The starting design is an 87-residue minibinder against a FecR protein domain-containing protein from Comamonadaceae.

Target: MKLQKWTVLASLMLAATVASAQSAAPALSASEHAGFMKNVRGDVQLLSASGVMRPAQAGDVVAPIERIVTGKDAAASVVLRDGTTIVLGPSSRLDLKEFSFNSTTQDGGMIVSLVRGTLRMVTGLIGKSNPDAVRVETQTATIGIRGTDFIVQADNP

Starting design: EEYYFRLLFVGAGKEIREEVYEIFRRHVDEAEDEEEILEALEEGREEAREEFPDLPPITLVYNPRGKMTPEEAEEIRENAYALITFN

Folding the sequences together gives this model.
Amino acid sequence: MKLQKWTVLASLMLAATVASAQSAAPALSASEHAGFMKNVRGDVQLLSASGVMRPAQAGDVVAPIERIVTGKDAAASVVLRDGTTIVLGPSSRLDLKEFSFNSTTQDGGMIVSLVRGTLRMVTGLIGKSNPDAVRVETQTATIGIRGTDFIVQADNP
Amino acid sequence: EEYYFRLLFVGAGKEIREEVYEIFRRHVDEAEDEEEILEALEEGREEAREEFPDLPPITLVYNPRGKMTPEEAEEIRENAYALITFN
Repeated sequence: MKLQKWTVLASLMLAATVASAQSAAPALSASEHAGFMKNVRGDVQLLSASGVMRPAQAGDVVAPIERIVTGKDAAASVVLRDGTTIVLGPSSRLDLKEFSFNSTTQDGGMIVSLVRGTLRMVTGLIGKSNPDAVRVETQTATIGIRGTDFIVQADNP
Repeated sequence: EEYYFRLLFVGAGKEIREEVYEIFRRHVDEAEDEEEILEALEEGREEAREEFPDLPPITLVYNPRGKMTPEEAEEIRENAYALITFN
């Protein structure tokens, strides 16, 4: 019960900080996006290609080559433009190395790198029409996945 | 068949110890829903690394669907490791 009271106070302070940060930052172009954050729980950060870290919120646009980092008790989900859903578990880092999707022709491909931690992928249109165009990379493997729902974990000591 | 269609280890390959499979299997068997599976796999990883600290880096691929038809099992087996490349 004590933790509940402190959590509420911390949430109010965080909300004020977020409002101030929003007024200062320029928005990313939505026309170049790979997808968006659907759910965010706990400490989740987005890292830009330049290495600038910002807290993730549901609805945030995710650009190609951005990176997603989850803390110890955190989780996040992202939906890509082809409908692919990725759920990132705790203590994880995902680098969206390549993403392309033409909604008219359904041509596309993706390379996601799981630097550490655990992800679950539910494939979208790219994987359904051309499974070979979806790859998951880890330190020890390049995985070509043709299933619709699977989990990958990378254990890097 | 240590590569049973729920758990597939890559990197440590053909010589994954039975004890490591049992650690992950035990944690995953205790998970009651999809959110618990990601936590269970992390707990399994932590315990396996604690008990066997000399394990090389490995990648695990897991099918969370549980029961499946023989055709689904073969499709997942083919797709889960069809393009897997060892470093």

The binder's second strand pairs with the target strand running from Ile151 to Asp155. Its second helix lies alongside, reaching target Arg120 and Asp155, while its third helix meets target Thr142 and Arg146.

All structures and binding effects here are model predictions, not experimental findings. Each candidate is made from, and compared with, the best design so far, called the incumbent. Replacements are always in the binder, and target residues are marked as such.

## Position 58

Ile58 makes a backbone hydrogen bond with target Asp155. What does Ile58→Tyr do?

Prediction: The modelled interaction gets stronger, and this candidate becomes the incumbent. Tyr58 keeps the bond and also rests against Asp155, while binder Leu38 and Leu41 gain contacts. The broad ring probably adds useful surface beside the paired strands.

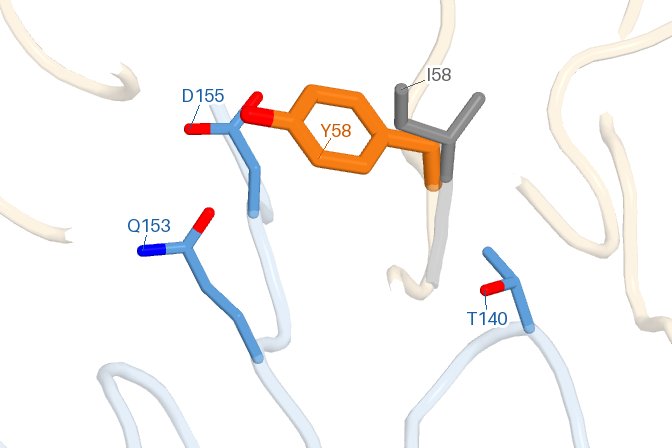
Ile58→Tyr near target Thr140, Gln153 and Asp155, with the old side chain gray, the new one orange and target residues blue. Here and below, any dashes link polar atoms that lie close in one sampled model; the text follows the consensus of the predictions, so the two can differ.

## Positions 38, 41 and 42

Leu38 touches target Val87, Gly89 and Ile151; Leu41, target Thr118, Ile151 and Gln153; and Glu42, target Pro90. How do Leu38→Met, Leu41→His and Glu42→Ala fare together?

Prediction: They underperform in silico. Met38 reaches further across the target and Ala42 retains its contact, but His41 keeps only target Gln153, and binder Arg45 loses its salt bridge. A polar ring may suit the greasy patch around target Ile151 poorly.

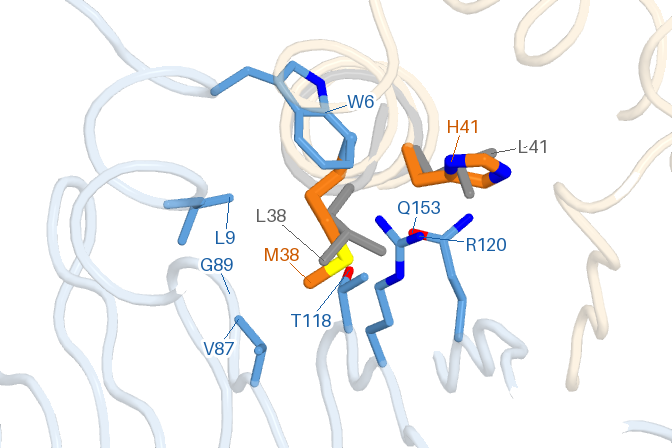
Leu38→Met and Leu41→His, overlaid near target Val87, Thr118, Arg120 and Gln153.

## Positions 34, 42 and 62

Glu34 forms a salt bridge with target Arg120, Glu42 touches target Pro90, and Tyr62 lies against target Ile151. What follows from Glu34→Arg, Glu42→Leu and Tyr62→Ser?

Prediction: Binding is predicted to weaken greatly, and the binder shifts. Arg34 pairs with target Asp149 but sits near the like charge of target Arg120. Leu42 retains its contact, while Ser62 keeps only the backbone bond. Repulsion and lost packing could both contribute.

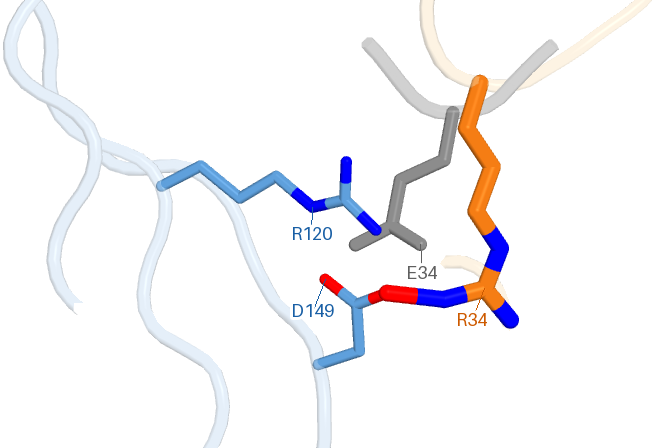
Glu34→Arg, overlaid near target Arg120 and Asp149.

## Position 83

Leu83, in the third helix, has no lasting contact with the target. Does Leu83→Ser matter?

Prediction: The modelled interaction is essentially unchanged, so the incumbent stays. Ser83 only grazes target Thr142, suggesting that little depends on this side chain here.

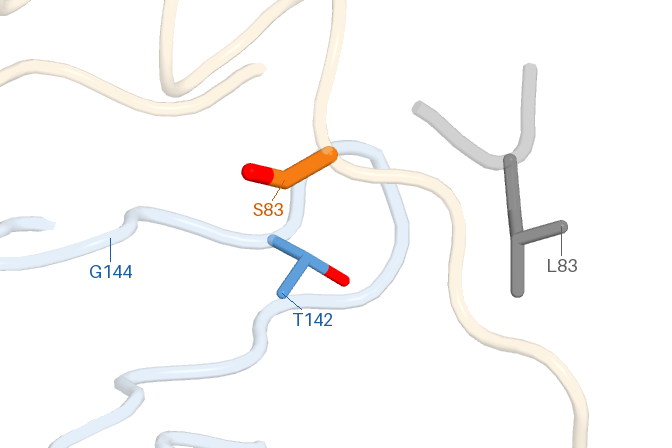
Leu83→Ser, overlaid near target Thr142 and Gly144.

## Positions 41, 45, 57 and 80

Leu41 covers target Thr118 and Ile151, Arg45 forms a salt bridge with target Asp155, Pro57 touches target Pro157, and Ala80 makes no stable contact. What comes of Leu41→Ala, Arg45→Phe, Pro57→Thr and Ala80→Ser?

Prediction: This candidate is far less likely to bind, by the model. It cannot be placed reliably, so its contacts are unknown. Removing hydrophobic bulk and a charge pair together is a plausible cause.

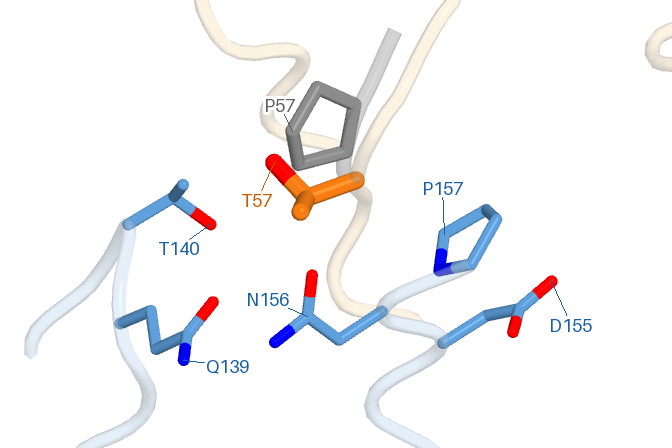
Pro57→Thr near target Gln139, Thr140 and Pro157.

## Positions 35, 57 and 82

Glu35 brushes target Arg41, Pro57 touches target Pro157, and Ala82 has no settled contact. How does the design respond to Glu35→Tyr, Pro57→Arg and Ala82→Leu?

Prediction: It performs about equally in silico and is not kept. Tyr35 meets target Arg41, Ala75 and Val87, Arg57 hydrogen-bonds to target Gln139, and Leu82 remains unengaged. These gains may be offset by lost contact with target Pro157.

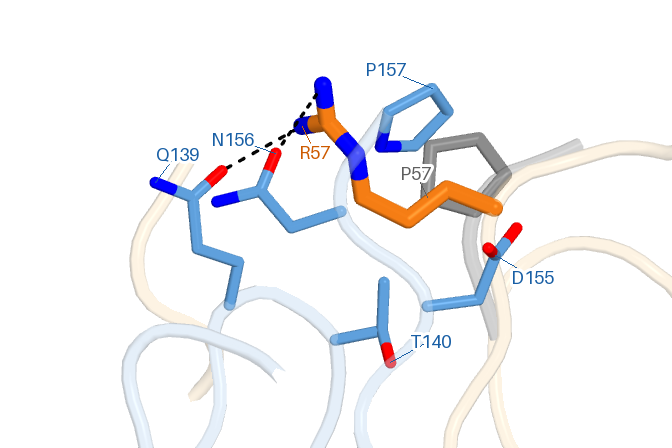
Pro57→Arg near target Gln139, Thr140 and Pro157.

## Position 60

Leu60 meets target Gln153 through both packing and a backbone hydrogen bond. What is the effect of Leu60→Trp?

Prediction: The modelled interaction gets weaker. Trp60 preserves both contacts, but neighbouring Thr59 loses a hydrogen bond to the backbone of target Thr140. The bulky ring may disturb how the strand sits.

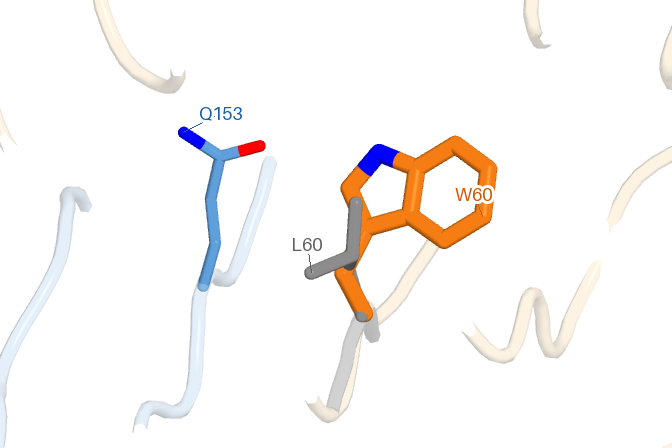
Leu60→Trp beside target Gln153.

## Positions 24, 60, 83 and 85

Phe24, in the first helix, grazes target Gln153, which Leu60 also contacts; Leu83 and Thr85 have no lasting partners. What happens with Phe24→Tyr, Leu60→Val, Leu83→Ser and Thr85→Arg?

Prediction: The set is predicted to strengthen binding, and all four replacements carry forward. Tyr24 packs against and hydrogen-bonds to target Gln153, Val60 keeps the backbone bond, Ser83 hydrogen-bonds to target Thr142, and Arg85 stays free. The tyrosine hydroxyl and valine's preference for strands may help. Ser83 alone made no clear difference, and the credit cannot be assigned.

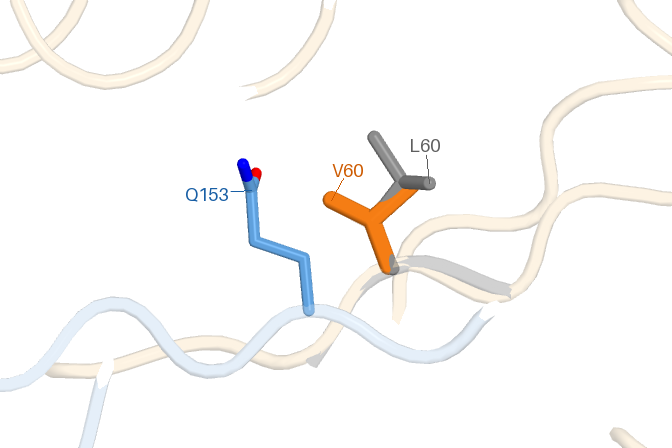
Leu60→Val beside target Gln153.

## Position 58 again

Tyr58 rests against target Asp155 and shares a backbone bond with it. How does Tyr58→His compare?

Prediction: Histidine underperforms tyrosine in silico. It keeps both contacts, though binder Leu41 slips off target Ile151. The smaller, more polar ring may pack less well, but the contacts offer no clear explanation.

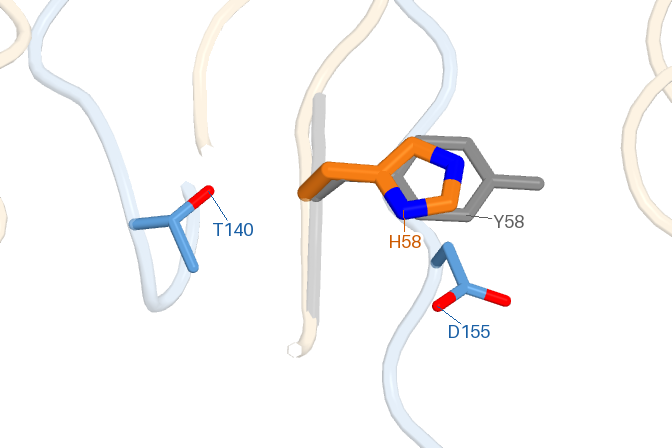
Tyr58→His near target Thr140 and Asp155.

## Positions 59, 62 and 87

Thr59 hydrogen-bonds to target Thr138 and Thr140, Tyr62 covers target Ile151, and Asn87 skims the target around Ala141. What do Thr59→Met, Tyr62→Lys and Asn87→Asp bring?

Prediction: The candidate is less likely to bind, by the model. Met59 reaches target Ile143 and Val152 but lacks threonine's hydrogen bonds, Lys62 keeps only its backbone bond, and Asp87 loses touch. Methionine's extra reach apparently fails to repay these losses.

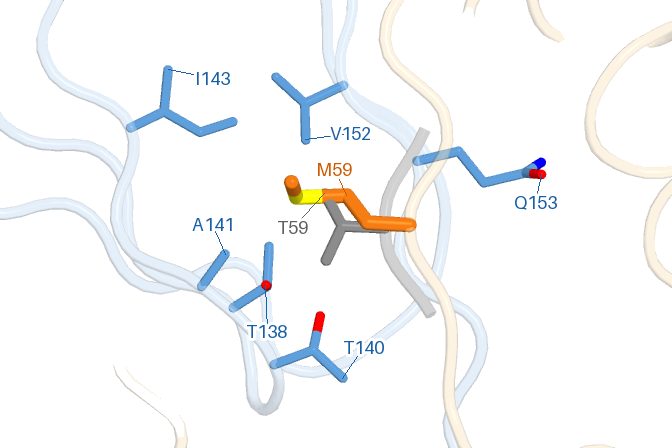
Thr59→Met among target Thr138, Thr140, Ile143 and Val152.

## Positions 39, 42 and 49

Glu39 and Arg49 form salt bridges with target Arg41 and Asp155 respectively, and Glu42 touches target Pro90. Where do Glu39→Thr, Glu42→Asp and Arg49→Met lead?

Prediction: The modelled interaction gets weaker, and the binder moves. Thr39 disengages, Asp42 barely reaches target Gln153, and Met49 touches target Asp155 without a charge to offer. The lost salt bridges may have helped position the second helix.

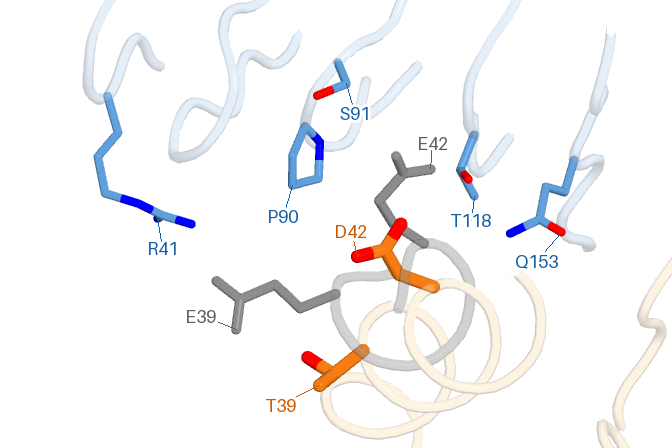
Glu42→Asp and Glu39→Thr near target Arg41, Pro90 and Gln153.

## Positions 9, 41 and 84

Phe9 has no stable target contact, Leu41 lies on target Thr118 and Ile151, and Ile84 touches target Thr140. What results from Phe9→Met, Leu41→Phe and Ile84→Ser?

Prediction: This candidate outperforms the incumbent in silico and succeeds it. Phe41 keeps leucine's contacts and adds packing against target Gln153, while binder Ile37 reaches target Ile151. Neither Met9 nor Ser84 engages the target, so fuller hydrophobic coverage by Phe41 is the likeliest reason, though it is not tested alone.

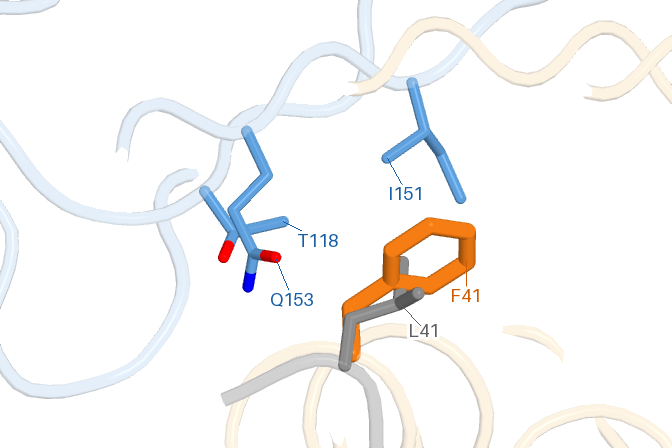
Leu41→Phe near target Thr118, Ile151 and Gln153.

## Positions 38, 42 and 61

Leu38 touches target Val87, Gly89 and Ile151; Glu42, target Pro90; and Val61, target Ile143. How do Leu38→Tyr, Glu42→Asp and Val61→Ile play out?

Prediction: Together they are predicted to weaken binding. Tyr38 trades target Val87 and Ile151 for Thr118, Asp42 leaves target Pro90, and Ile61 retains its contact. Binder Arg45 also loses its salt bridge. Tyrosine may fit leucine's nonpolar niche poorly, or aspartate may be too short.

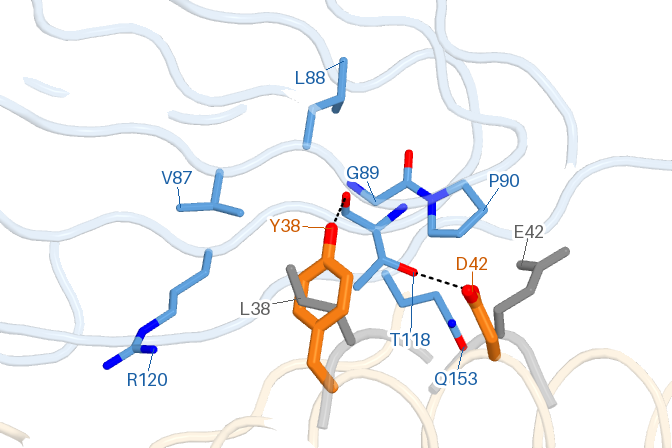
Leu38→Tyr and Glu42→Asp near target Val87, Gly89, Pro90 and Thr118.

## Position 72

Glu72, in the third helix, rests against target Arg146. What does Glu72→Asn change?

Prediction: Modelled binding stays about level, and the incumbent remains. Asn72 loses the contact and the binder shifts, suggesting that this contact contributes little.

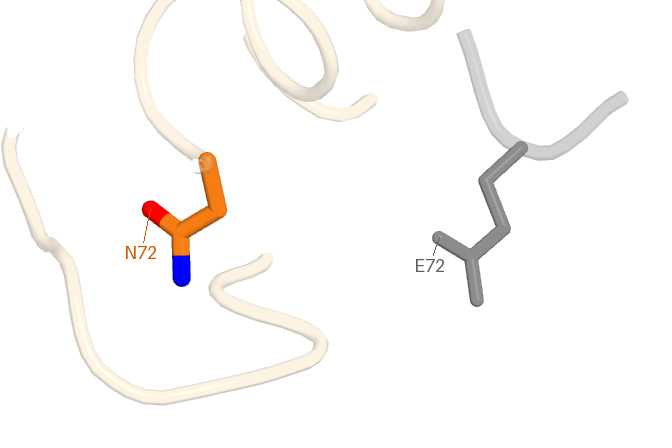
Glu72→Asn, overlaid with no target residue close enough to draw.

## Positions 45, 55 and 61

Arg45 forms a salt bridge with target Asp155, Leu55 grazes target Pro157, and Val61 touches target Ile143. What is the outcome of Arg45→Asn, Leu55→Asp and Val61→Phe?

Prediction: The modelled interaction gets much weaker. Asn45 hydrogen-bonds to target Asp155 and Asn156, Asp55 disengages, and Phe61 adds contact with target Phe150. Neutral hydrogen bonds may substitute poorly for the charge pair, although the other replacements could share the blame.

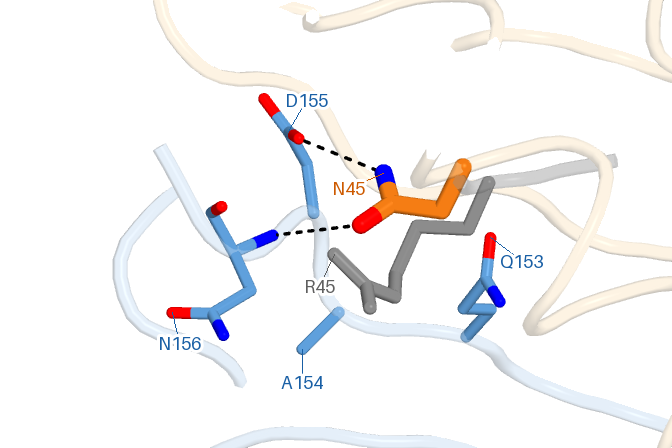
Arg45→Asn near target Gln153, Asp155 and Asn156.

## What this target wants

The best design carries Phe9→Met, Phe24→Tyr, Leu41→Phe, Ile58→Tyr, Leu60→Val, Leu83→Ser, Ile84→Ser and Thr85→Arg. It far outperforms the start in silico, with a confidently predicted interface.

Final design: EEYYFRLLMVGAGKEIREEVYEIYRRHVDEAEDEEEILEAFEEGREEAREEFPDLPPYTVVYNPRGKMTPEEAEEIRENAYASSRFN

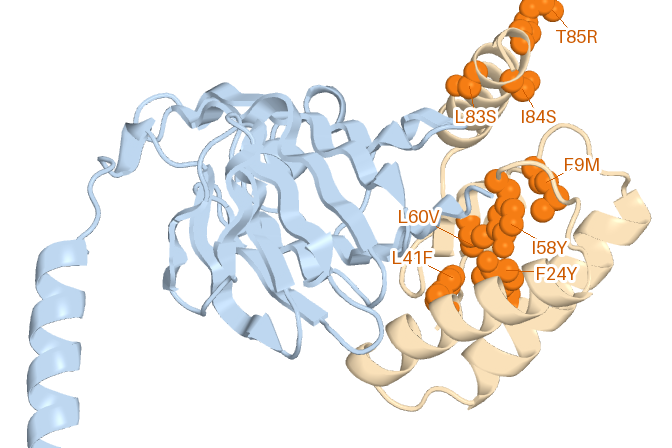
The final complex, with the target pale blue, the binder pale orange and side chains that differ from the start as orange spheres.

The predictions favor a binder strand paired with target Ile151 to Asp155, carrying tyrosine at 58, a hydrogen-bonding threonine at 59 and modest hydrophobic side chains at 60 and 61. Around target Ile151, they favor nonpolar coverage from Leu38, Phe41 and Tyr62, with Tyr24 hydrogen-bonding to target Gln153 nearby.

They also favor complementary charges along the second helix: glutamates facing target Arg120 and Arg41, and arginines at 45 and 49 facing target Asp155. Binder positions 72 and 83 appear tolerant.

The clearest things to avoid are Trp60 and His58, each predicted to weaken binding on its own. Evidence from combined replacements is less certain, but argues against small or polar residues at 41, losing the ring at 62, a positive charge at 34 and removing the charge at 45.